# Fitting a nanobody to Jden_1581

How does a nanobody cover a patch of oily side chains while also satisfying the charges and backbone groups around it? That is the problem at this site on the UPF0225 protein Jden_1581, from Actinomycetes, where an aromatic pocket lies near an acidic loop and a strand bearing an arginine.

Target sequence: MTTPANRHLACPCGSSAPYIACCAPFHGHRATPLTPEQLMRSRYSAYTVGDIDYVRDTWHPDTRPDDLTLDDSLVWTRLRILDAPPVTGDTGYVTFRAHWRDGNARGSMTEQSRFVKVDGQWLYELGEVTQRVTT

Starting nanobody: QVQLQESGGGLVQAGGSLRLSCAASGTIISTNAMGWYRQAPGKQREWVAGIDNFGETKYADFVKGRFTISRDNAKNTVFLQMNSLKPEDTAVYYCNRFPSLHEGVRGPWGKGTQVTVSS

The predicted pose of the binder on its target:
Amino acid sequence: MTTPANRHLACPCGSSAPYIACCAPFHGHRATPLTPEQLMRSRYSAYTVGDIDYVRDTWHPDTRPDDLTLDDSLVWTRLRILDAPPVTGDTGYVTFRAHWRDGNARGSMTEQSRFVKVDGQWLYELGEVTQRVTT
Amino acid sequence: QVQLQESGGGLVQAGGSLRLSCAASGTIISTNAMGWYRQAPGKQREWVAGIDNFGETKYADFVKGRFTISRDNAKNTVFLQMNSLKPEDTAVYYCNRFPSLHEGVRGPWGKGTQVTVSS
Repeated sequence: MTTPANRHLACPCGSSAPYIACCAPFHGHRATPLTPEQLMRSRYSAYTVGDIDYVRDTWHPDTRPDDLTLDDSLVWTRLRILDAPPVTGDTGYVTFRAHWRDGNARGSMTEQSRFVKVDGQWLYELGEVTQRVTT
Repeated sequence: QVQLQESGGGLVQAGGSLRLSCAASGTIISTNAMGWYRQAPGKQREWVAGIDNFGETKYADFVKGRFTISRDNAKNTVFLQMNSLKPEDTAVYYCNRFPSLHEGVRGPWGKGTQVTVSS
């Protein structure tokens, strides 16, 4: 069960700050991510706490899946930002590794994600998954 | 839209062998980590074997040495060769890809293929 009710715990995104002071303002629409990396961290946290509306609302409408759902049996356990180079104009990239657990299975995936700024707002557009492994 | 179809199950005597197949559409198996899972009546679905996108394989402790996972990228198909089958291997077997954050996490499960091992 992933719930934002325990807002004083460490933010799932791995920033070392409490959730209430890190990603919660983005999820509550009190702040807007200013960089692709901030957006990536906030989207990862939304996946872990089950905030599907935030995930959908920060996805570019041209690439967003019609039937976005979250798998309740899957637990995202760690995010590592591997690369987040300076943006060029309205396009930015973040390479990340996310770790997961599903019962007796564990693993990770690595993706290079492209983000675009539309009307002043960063959105996730698409990504290339470069690695999926079990551990 | 990812679709997975398992086949190759059946009734076999203990000690026998079966080869399961998982044909995929809407995804490319060579760029995914794929796994086999099983679910016996009244039990939770459990992971059996996996193959990552580099071809490296891993197995749950209970099946290591008896089962072999492989894939044929040209046919977009993953296989599970099951040897030395035991009655406790009786279950419905499923394939699925391993999770990816932005690719719909894992997608829906298929109908599976029944494996029944008689003593």

Every structure and outcome here is a computed prediction, with no experiment behind it. Residues are numbered sequentially along each chain, without an antibody numbering scheme. Each round makes one or more swaps in the parent, the best design so far, mostly within its binding loops, CDR1, CDR2 and CDR3.

## CDR3 and the aromatic pocket

Round 1 changes threonine 31 to serine, serine 100 to glycine and leucine 101 to phenylalanine, and predicted affinity decreases sharply. In the parent, Leu101 of CDR3 nestles among the target's Tyr44, Tyr47, Trp76 and Phe96, while the other two residues only graze the surface. The variant has no reliable pose. A ring may crowd the pocket, or glycine may loosen the loop.

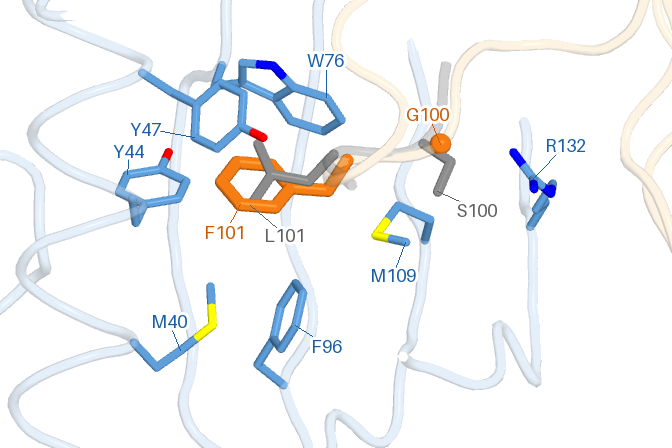
Leucine 101 to phenylalanine and serine 100 to glycine, with old side chains gray, new ones orange and target residues, including Tyr44, Tyr47 and Trp76, blue. Dashes in these pictures mark polar contacts in a single prediction; the description keeps to bonds found in a majority of the models.

With proline 99 to serine, valine 105 to threonine and arginine 106 to tryptophan, round 2 underperforms badly in silico. The parent's Pro99 and Val105 both rest on target Leu74 and Trp76, and its Arg106 forms salt bridges with target Asp71 and Asp102. Losing nonpolar surface and a complementary charge together could be costly, though there is no trustworthy complex to inspect.

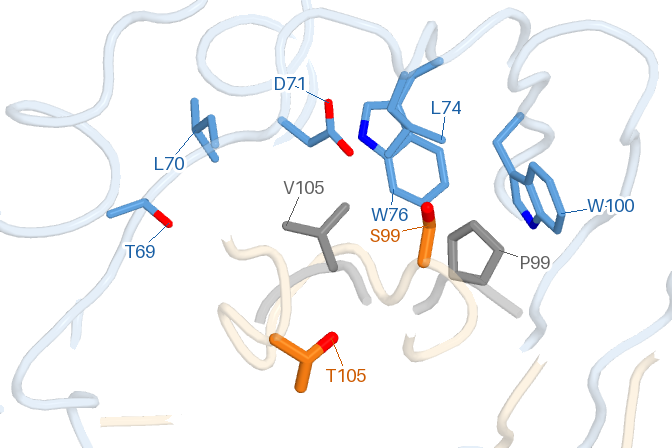
Proline 99 to serine and valine 105 to threonine, near target Leu74, Trp76 and Trp100.

## Around the target's C-terminal strand

Round 3 combines alanine 33 to aspartate, lysine 58 to alanine and glutamate 103 to tryptophan, for a large decrease in predicted affinity. Binder Asp33 gains a salt bridge to target Arg132, while position 103 gives one up and reaches toward target Trp59 and Tyr124. Position 58 loses its faint contact. The whole nanobody shifts, perhaps to accommodate the tryptophan, and its framework Trp47 leaves target Asn104 and Ala105.

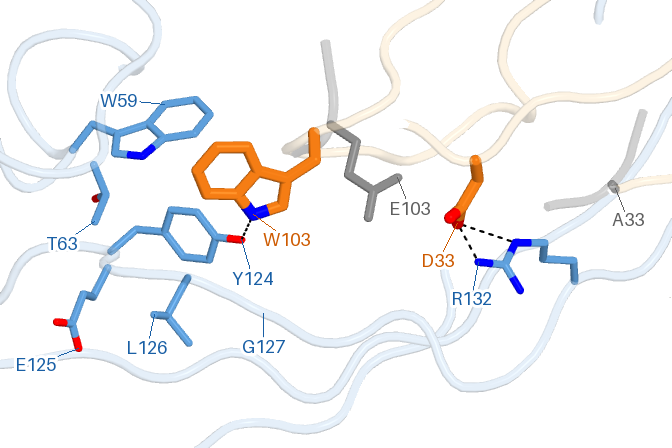
Glutamate 103 to tryptophan and alanine 33 to aspartate, with target Trp59, Tyr124 and Arg132.

Alanine 33 to glycine, alone in round 4, outperforms the parent in silico and is carried forward. The alanine's methyl group presses against target Arg132, which glycine hardly reaches. Meanwhile, binder Asn32 settles against that arginine and binder Asp52 meets target Val133. Trimming CDR1 here seems to let its neighbors fit more closely.

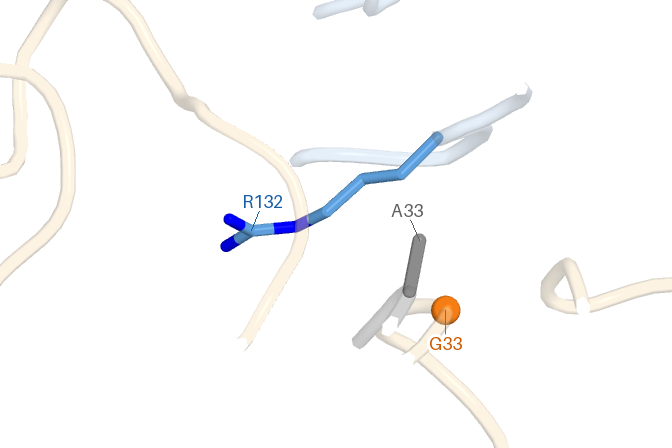
Alanine 33 to glycine, beside target Arg132.

Round 5 swaps asparagine 53 to serine, and predicted affinity holds steady. This CDR2 asparagine hydrogen-bonds to the backbone of target Thr130 and Arg132, whereas serine bonds to that of Gln131. Target Arg132 also exchanges binder Asn32 for a salt bridge with binder Asp52. The trade looks even, and the parent stays.

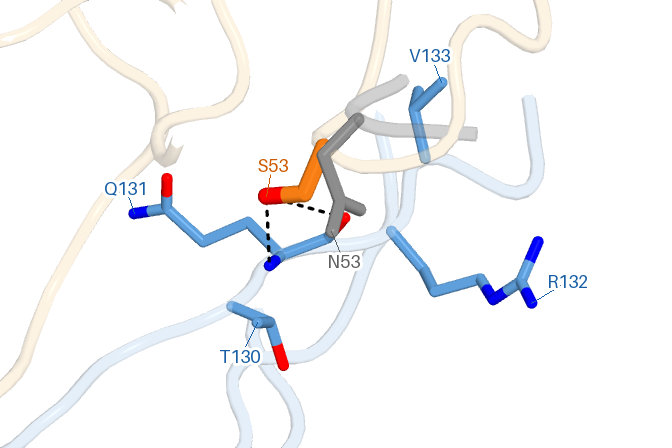
Asparagine 53 to serine, along target Thr130, Gln131 and Arg132.

When round 6 changes asparagine 53 to leucine, predicted affinity decreases. Leucine's side chain cannot hydrogen-bond to the strand and only skims it, and neighboring binder Phe54 loses its contact with target Gln131. Together with the serine result, this suggests that the exposed backbone needs a polar partner.

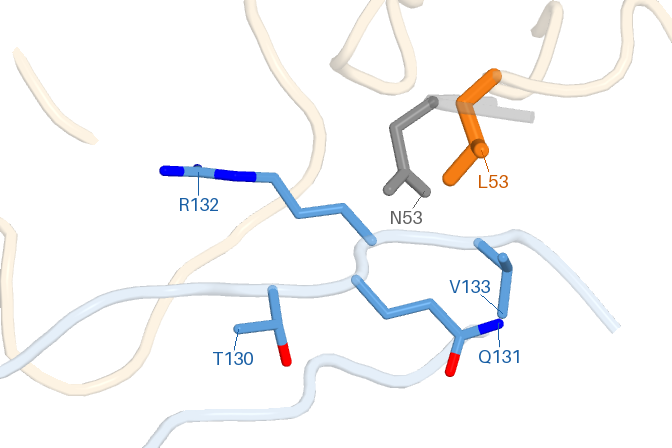
Asparagine 53 to leucine, along target Gln131, Arg132 and Val133.

## Between the strand and the acidic loop

Round 7 brings aspartate 52 to asparagine, arginine 97 to asparagine and valine 105 to leucine, and underperforms in silico. Removing binder Arg97 should ease repulsion from target Arg132, but the salt bridge from binder Glu103 to that arginine disappears too. Position 52 still touches target Val133, and position 105 remains loosely engaged. No single swap can be blamed.

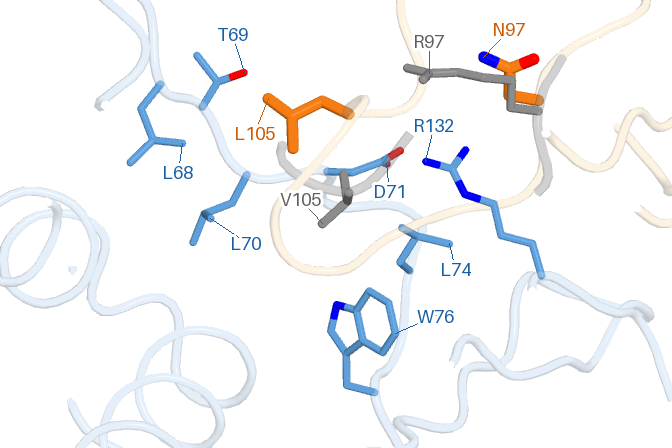
Valine 105 to leucine and arginine 97 to asparagine, with target Leu68, Thr69 and Arg132.

In round 8, proline 99, serine 100 and arginine 106 all become isoleucine, and predicted affinity decreases steeply. The parent's proline lies against target Leu74, Trp76 and Trp100, and its arginine pairs with target Asp102. No convincing pose emerges for the variant, possibly because so many branched side chains distort CDR3.

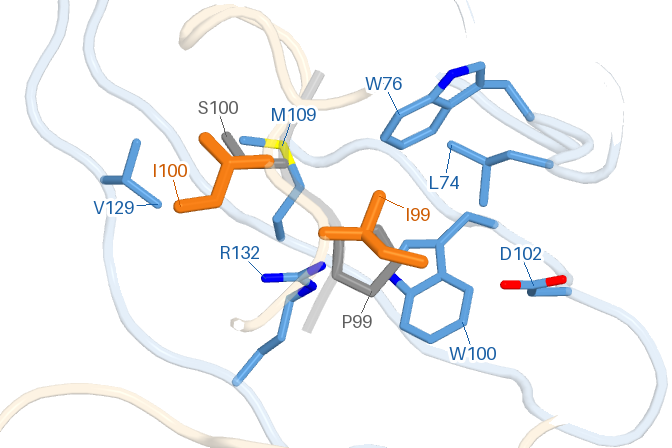
Proline 99 and serine 100 to isoleucine, near target Leu74, Trp76 and Trp100.

Predicted affinity is tested next with valine 105 to glycine, in round 9, and it increases, giving a new parent. By now the valine only brushes target Leu70 and Asp71. Glycine makes little contact either, but binder Arg106 gains a hydrogen bond to target Ser73. Less bulk or a freer backbone may help CDR3 settle against the acidic loop.

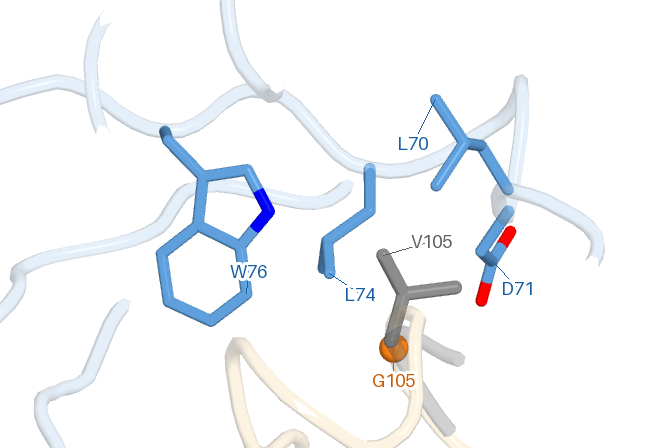
Valine 105 to glycine, beside target Leu70, Asp71 and Leu74.

Glutamate 103 to glutamine, in round 10, matches the parent in silico and is not kept. The salt bridge to target Arg132 goes, and the neutral glutamine lies loosely by target Leu68 and Thr69. That charge pair apparently adds little, as is common when water competes for both partners.

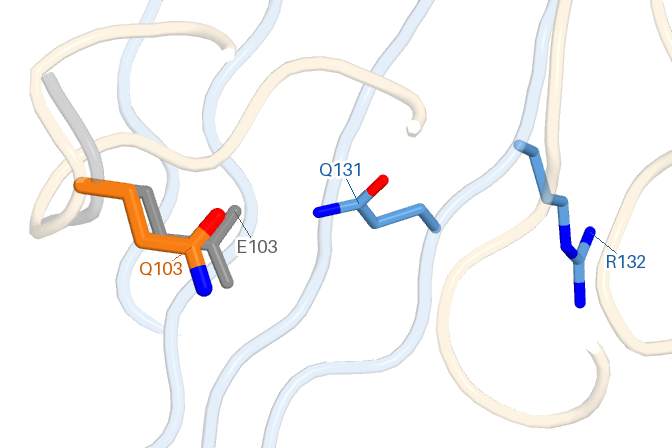
Glutamate 103 to glutamine, with target Gln131 and Arg132.

Round 11 joins asparagine 53 to threonine, phenylalanine 98 to leucine and glutamate 103 to arginine. It outperforms the parent in silico, and all three swaps carry forward. Binder Thr53 hydrogen-bonds to both the backbone and side chain of target Gln131, where asparagine bonds to the flanking residues. Position 98 moves its backbone hydrogen bond from target Arg132 to Gln131, which binder Gly33 now engages too. Position 103 loses its salt bridge and makes only glancing contact. The network around Gln131 plausibly explains the gain, but this round cannot divide the credit.

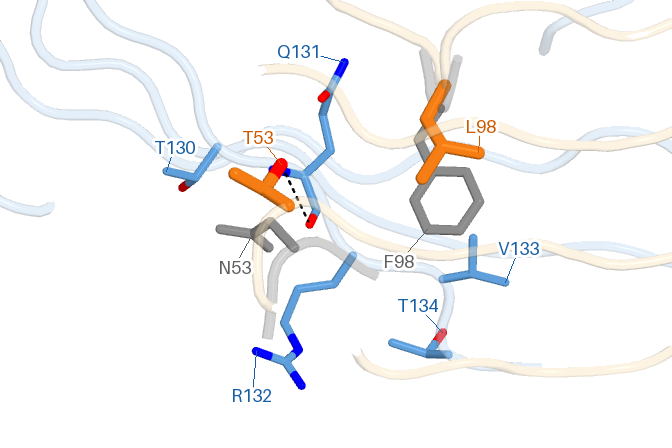
Phenylalanine 98 to leucine and asparagine 53 to threonine, along target Thr130, Gln131 and Val133.

Round 12 takes glycine 105 to isoleucine, and predicted affinity decreases. Unlike glycine, isoleucine sits firmly against target Tyr47, Leu70, Asp71 and Leu74. However, the backbone hydrogen bond between binder Gly104 and target Asp71 is lost, as is the bond from binder Thr53 to the side chain of target Gln131. The added packing seems to cost more in fit than it returns.

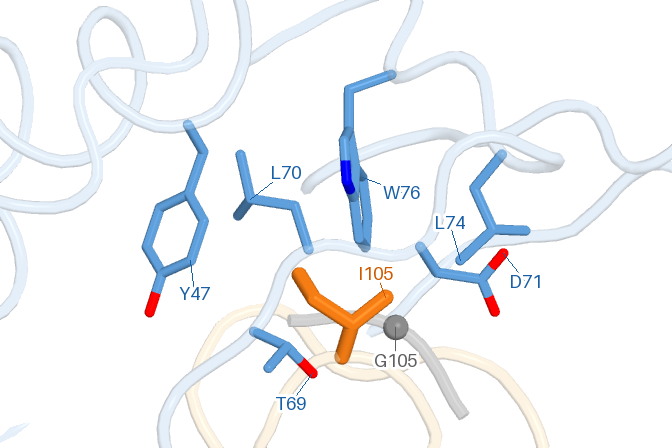
Glycine 105 to isoleucine, among target Tyr47, Leu70, Asp71 and Leu74.

Changing arginine 103 to glutamine in round 13 leaves predicted affinity about the same, so arginine stays. Both side chains merely skirt target Leu68 and Thr69. As in round 10, charge at this position appears to matter little, which hints that the other swaps account for the gain in round 11.

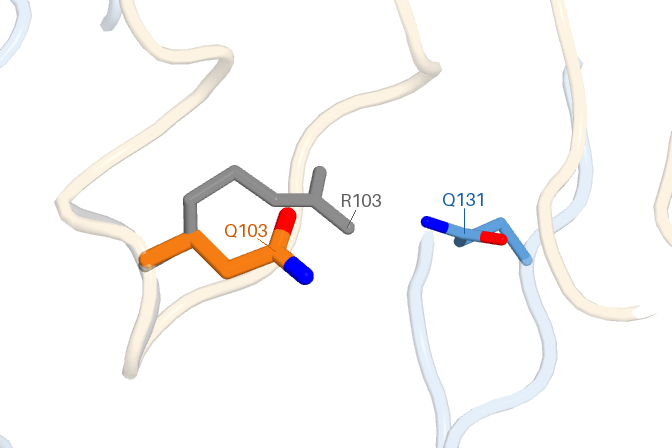
Arginine 103 to glutamine, near target Gln131.

## The target's tail and the pocket rim

Round 14, lysine 58 to valine, performs on a par with the parent in silico and is set aside. Either CDR2 side chain leans on target Val133, and valine also reaches Thr134. A modest nonpolar contact seems sufficient here, with or without the charge.

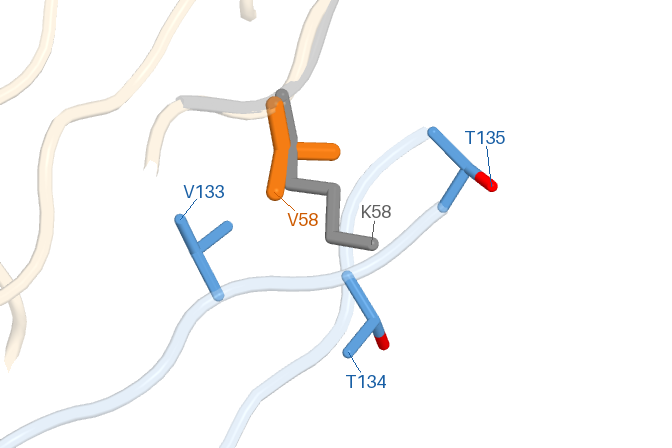
Lysine 58 to valine, beside target Val133, Thr134 and Thr135.

Round 15 makes leucine 98 to phenylalanine, histidine 102 to alanine and arginine 103 to glutamine, with essentially no change in predicted affinity. That is surprising, since binder His102 fits against target Met40, Tyr47 and Phe96 and hydrogen-bonds to Glu111 and Tyr124, while alanine scarcely makes contact. Position 103 stays peripheral. New packing from binder Phe98 onto target Trp100 may compensate, but the contacts do not settle it. The parent is retained.

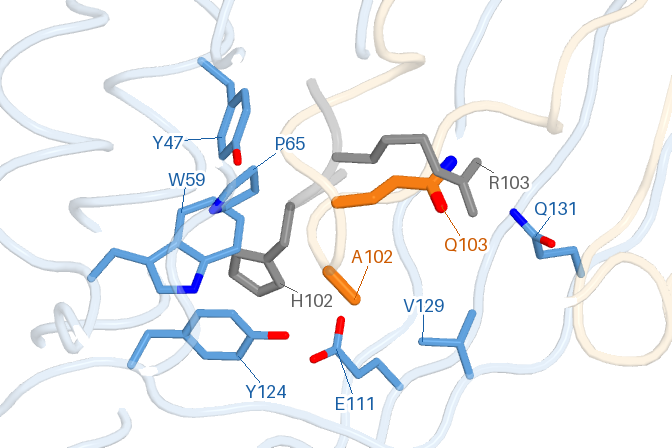
Histidine 102 to alanine and arginine 103 to glutamine, with target Tyr47, Glu111 and Tyr124.

With glycine 104 to arginine, round 16 underperforms in silico. Arginine finds a salt bridge with target Asp67 and lies along Leu68 and Thr69. In exchange, the glycine's backbone bond to target Asp71 goes, as does the one from binder His102 to target Tyr47. Glycine may permit a turn that arginine cannot comfortably adopt.

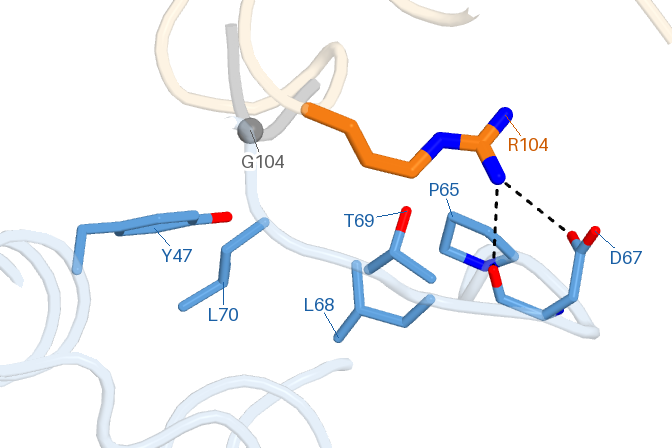
Glycine 104 to arginine, near target Asp67, Leu68 and Thr69.

Arginine 106 to phenylalanine, in round 17, leaves predicted affinity level and is not adopted. The arginine pairs with target Asp71 and Asp102 and hydrogen-bonds to Ser73, whereas the ring rests against both aspartates and target Leu74. Binder Arg45, in the framework, takes over the bonds to Ser73 and Asp102, which may cushion the loss.

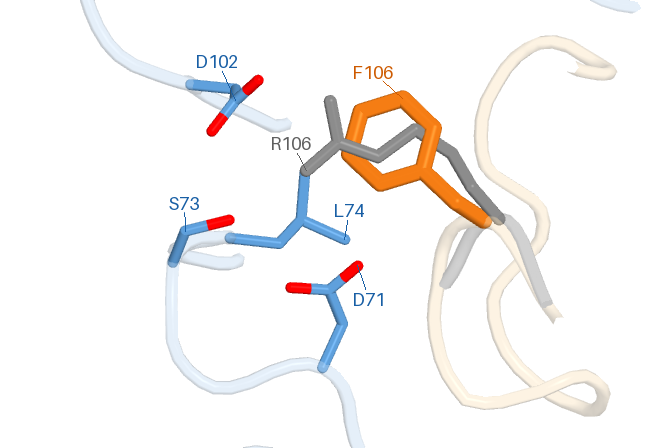
Arginine 106 to phenylalanine, among target Asp71, Ser73, Leu74 and Asp102.

Round 18 combines lysine 58 to asparagine, proline 99 to tyrosine and leucine 101 to isoleucine, and predicted affinity decreases greatly. Binder Ile101 keeps the leucine's pocket neighbors, but binder Tyr99 loses target Trp76 and binder Asn58 lets go of target Val133. The backbone of target Gln131 also loses its bonds to binder Thr53. The larger ring may push the loops out of register, though the swaps are not separated.

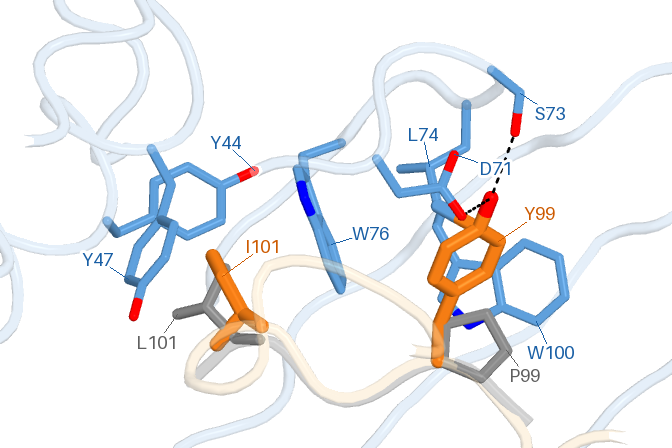
Leucine 101 to isoleucine and proline 99 to tyrosine, with target Tyr44, Tyr47, Trp76 and Trp100.

## The assembled interface

The best design comes from round 11, and it far outperforms the starting nanobody in silico, with a confidently modelled interface. It carries alanine 33 to glycine, asparagine 53 to threonine, phenylalanine 98 to leucine, glutamate 103 to arginine and valine 105 to glycine.

Final sequence: QVQLQESGGGLVQAGGSLRLSCAASGTIISTNGMGWYRQAPGKQREWVAGIDTFGETKYADFVKGRFTISRDNAKNTVFLQMNSLKPEDTAVYYCNRLPSLHRGGRGPWGKGTQVTVSS

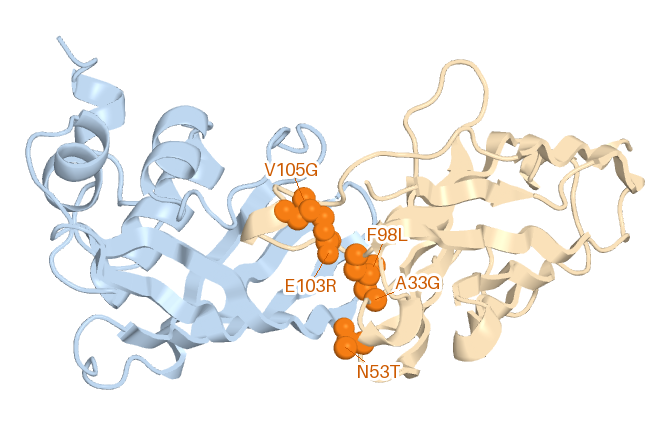
The final complex, with the target pale blue, the binder pale orange and side chains that differ from the start as orange spheres.

## What this target wants from a binder

The predictions favor a compact nonpolar core in CDR3, with Pro99 against target Leu74, Trp76 and Trp100, and Leu101 in the aromatic pocket. Every variant that replaces either fares far worse, though always alongside other swaps. Binder His102 and Arg106 supply polar contacts nearby, yet both appear replaceable when other contacts form.

Along the strand, the models favor a small hydrogen-bonding side chain at binder position 53 over leucine. In the best design, Thr53 and the backbones of binder residues 33, 98 and 99 converge on target Gln131, while binder Asp52 and Glu56 balance target Arg132. Binder positions 58 and 103 tolerate losing their charge.

At binder positions 33, 104 and 105, the predictions favor glycine. Bulk is best avoided there even when it adds contacts, probably because it disturbs the close fit of the loops around it.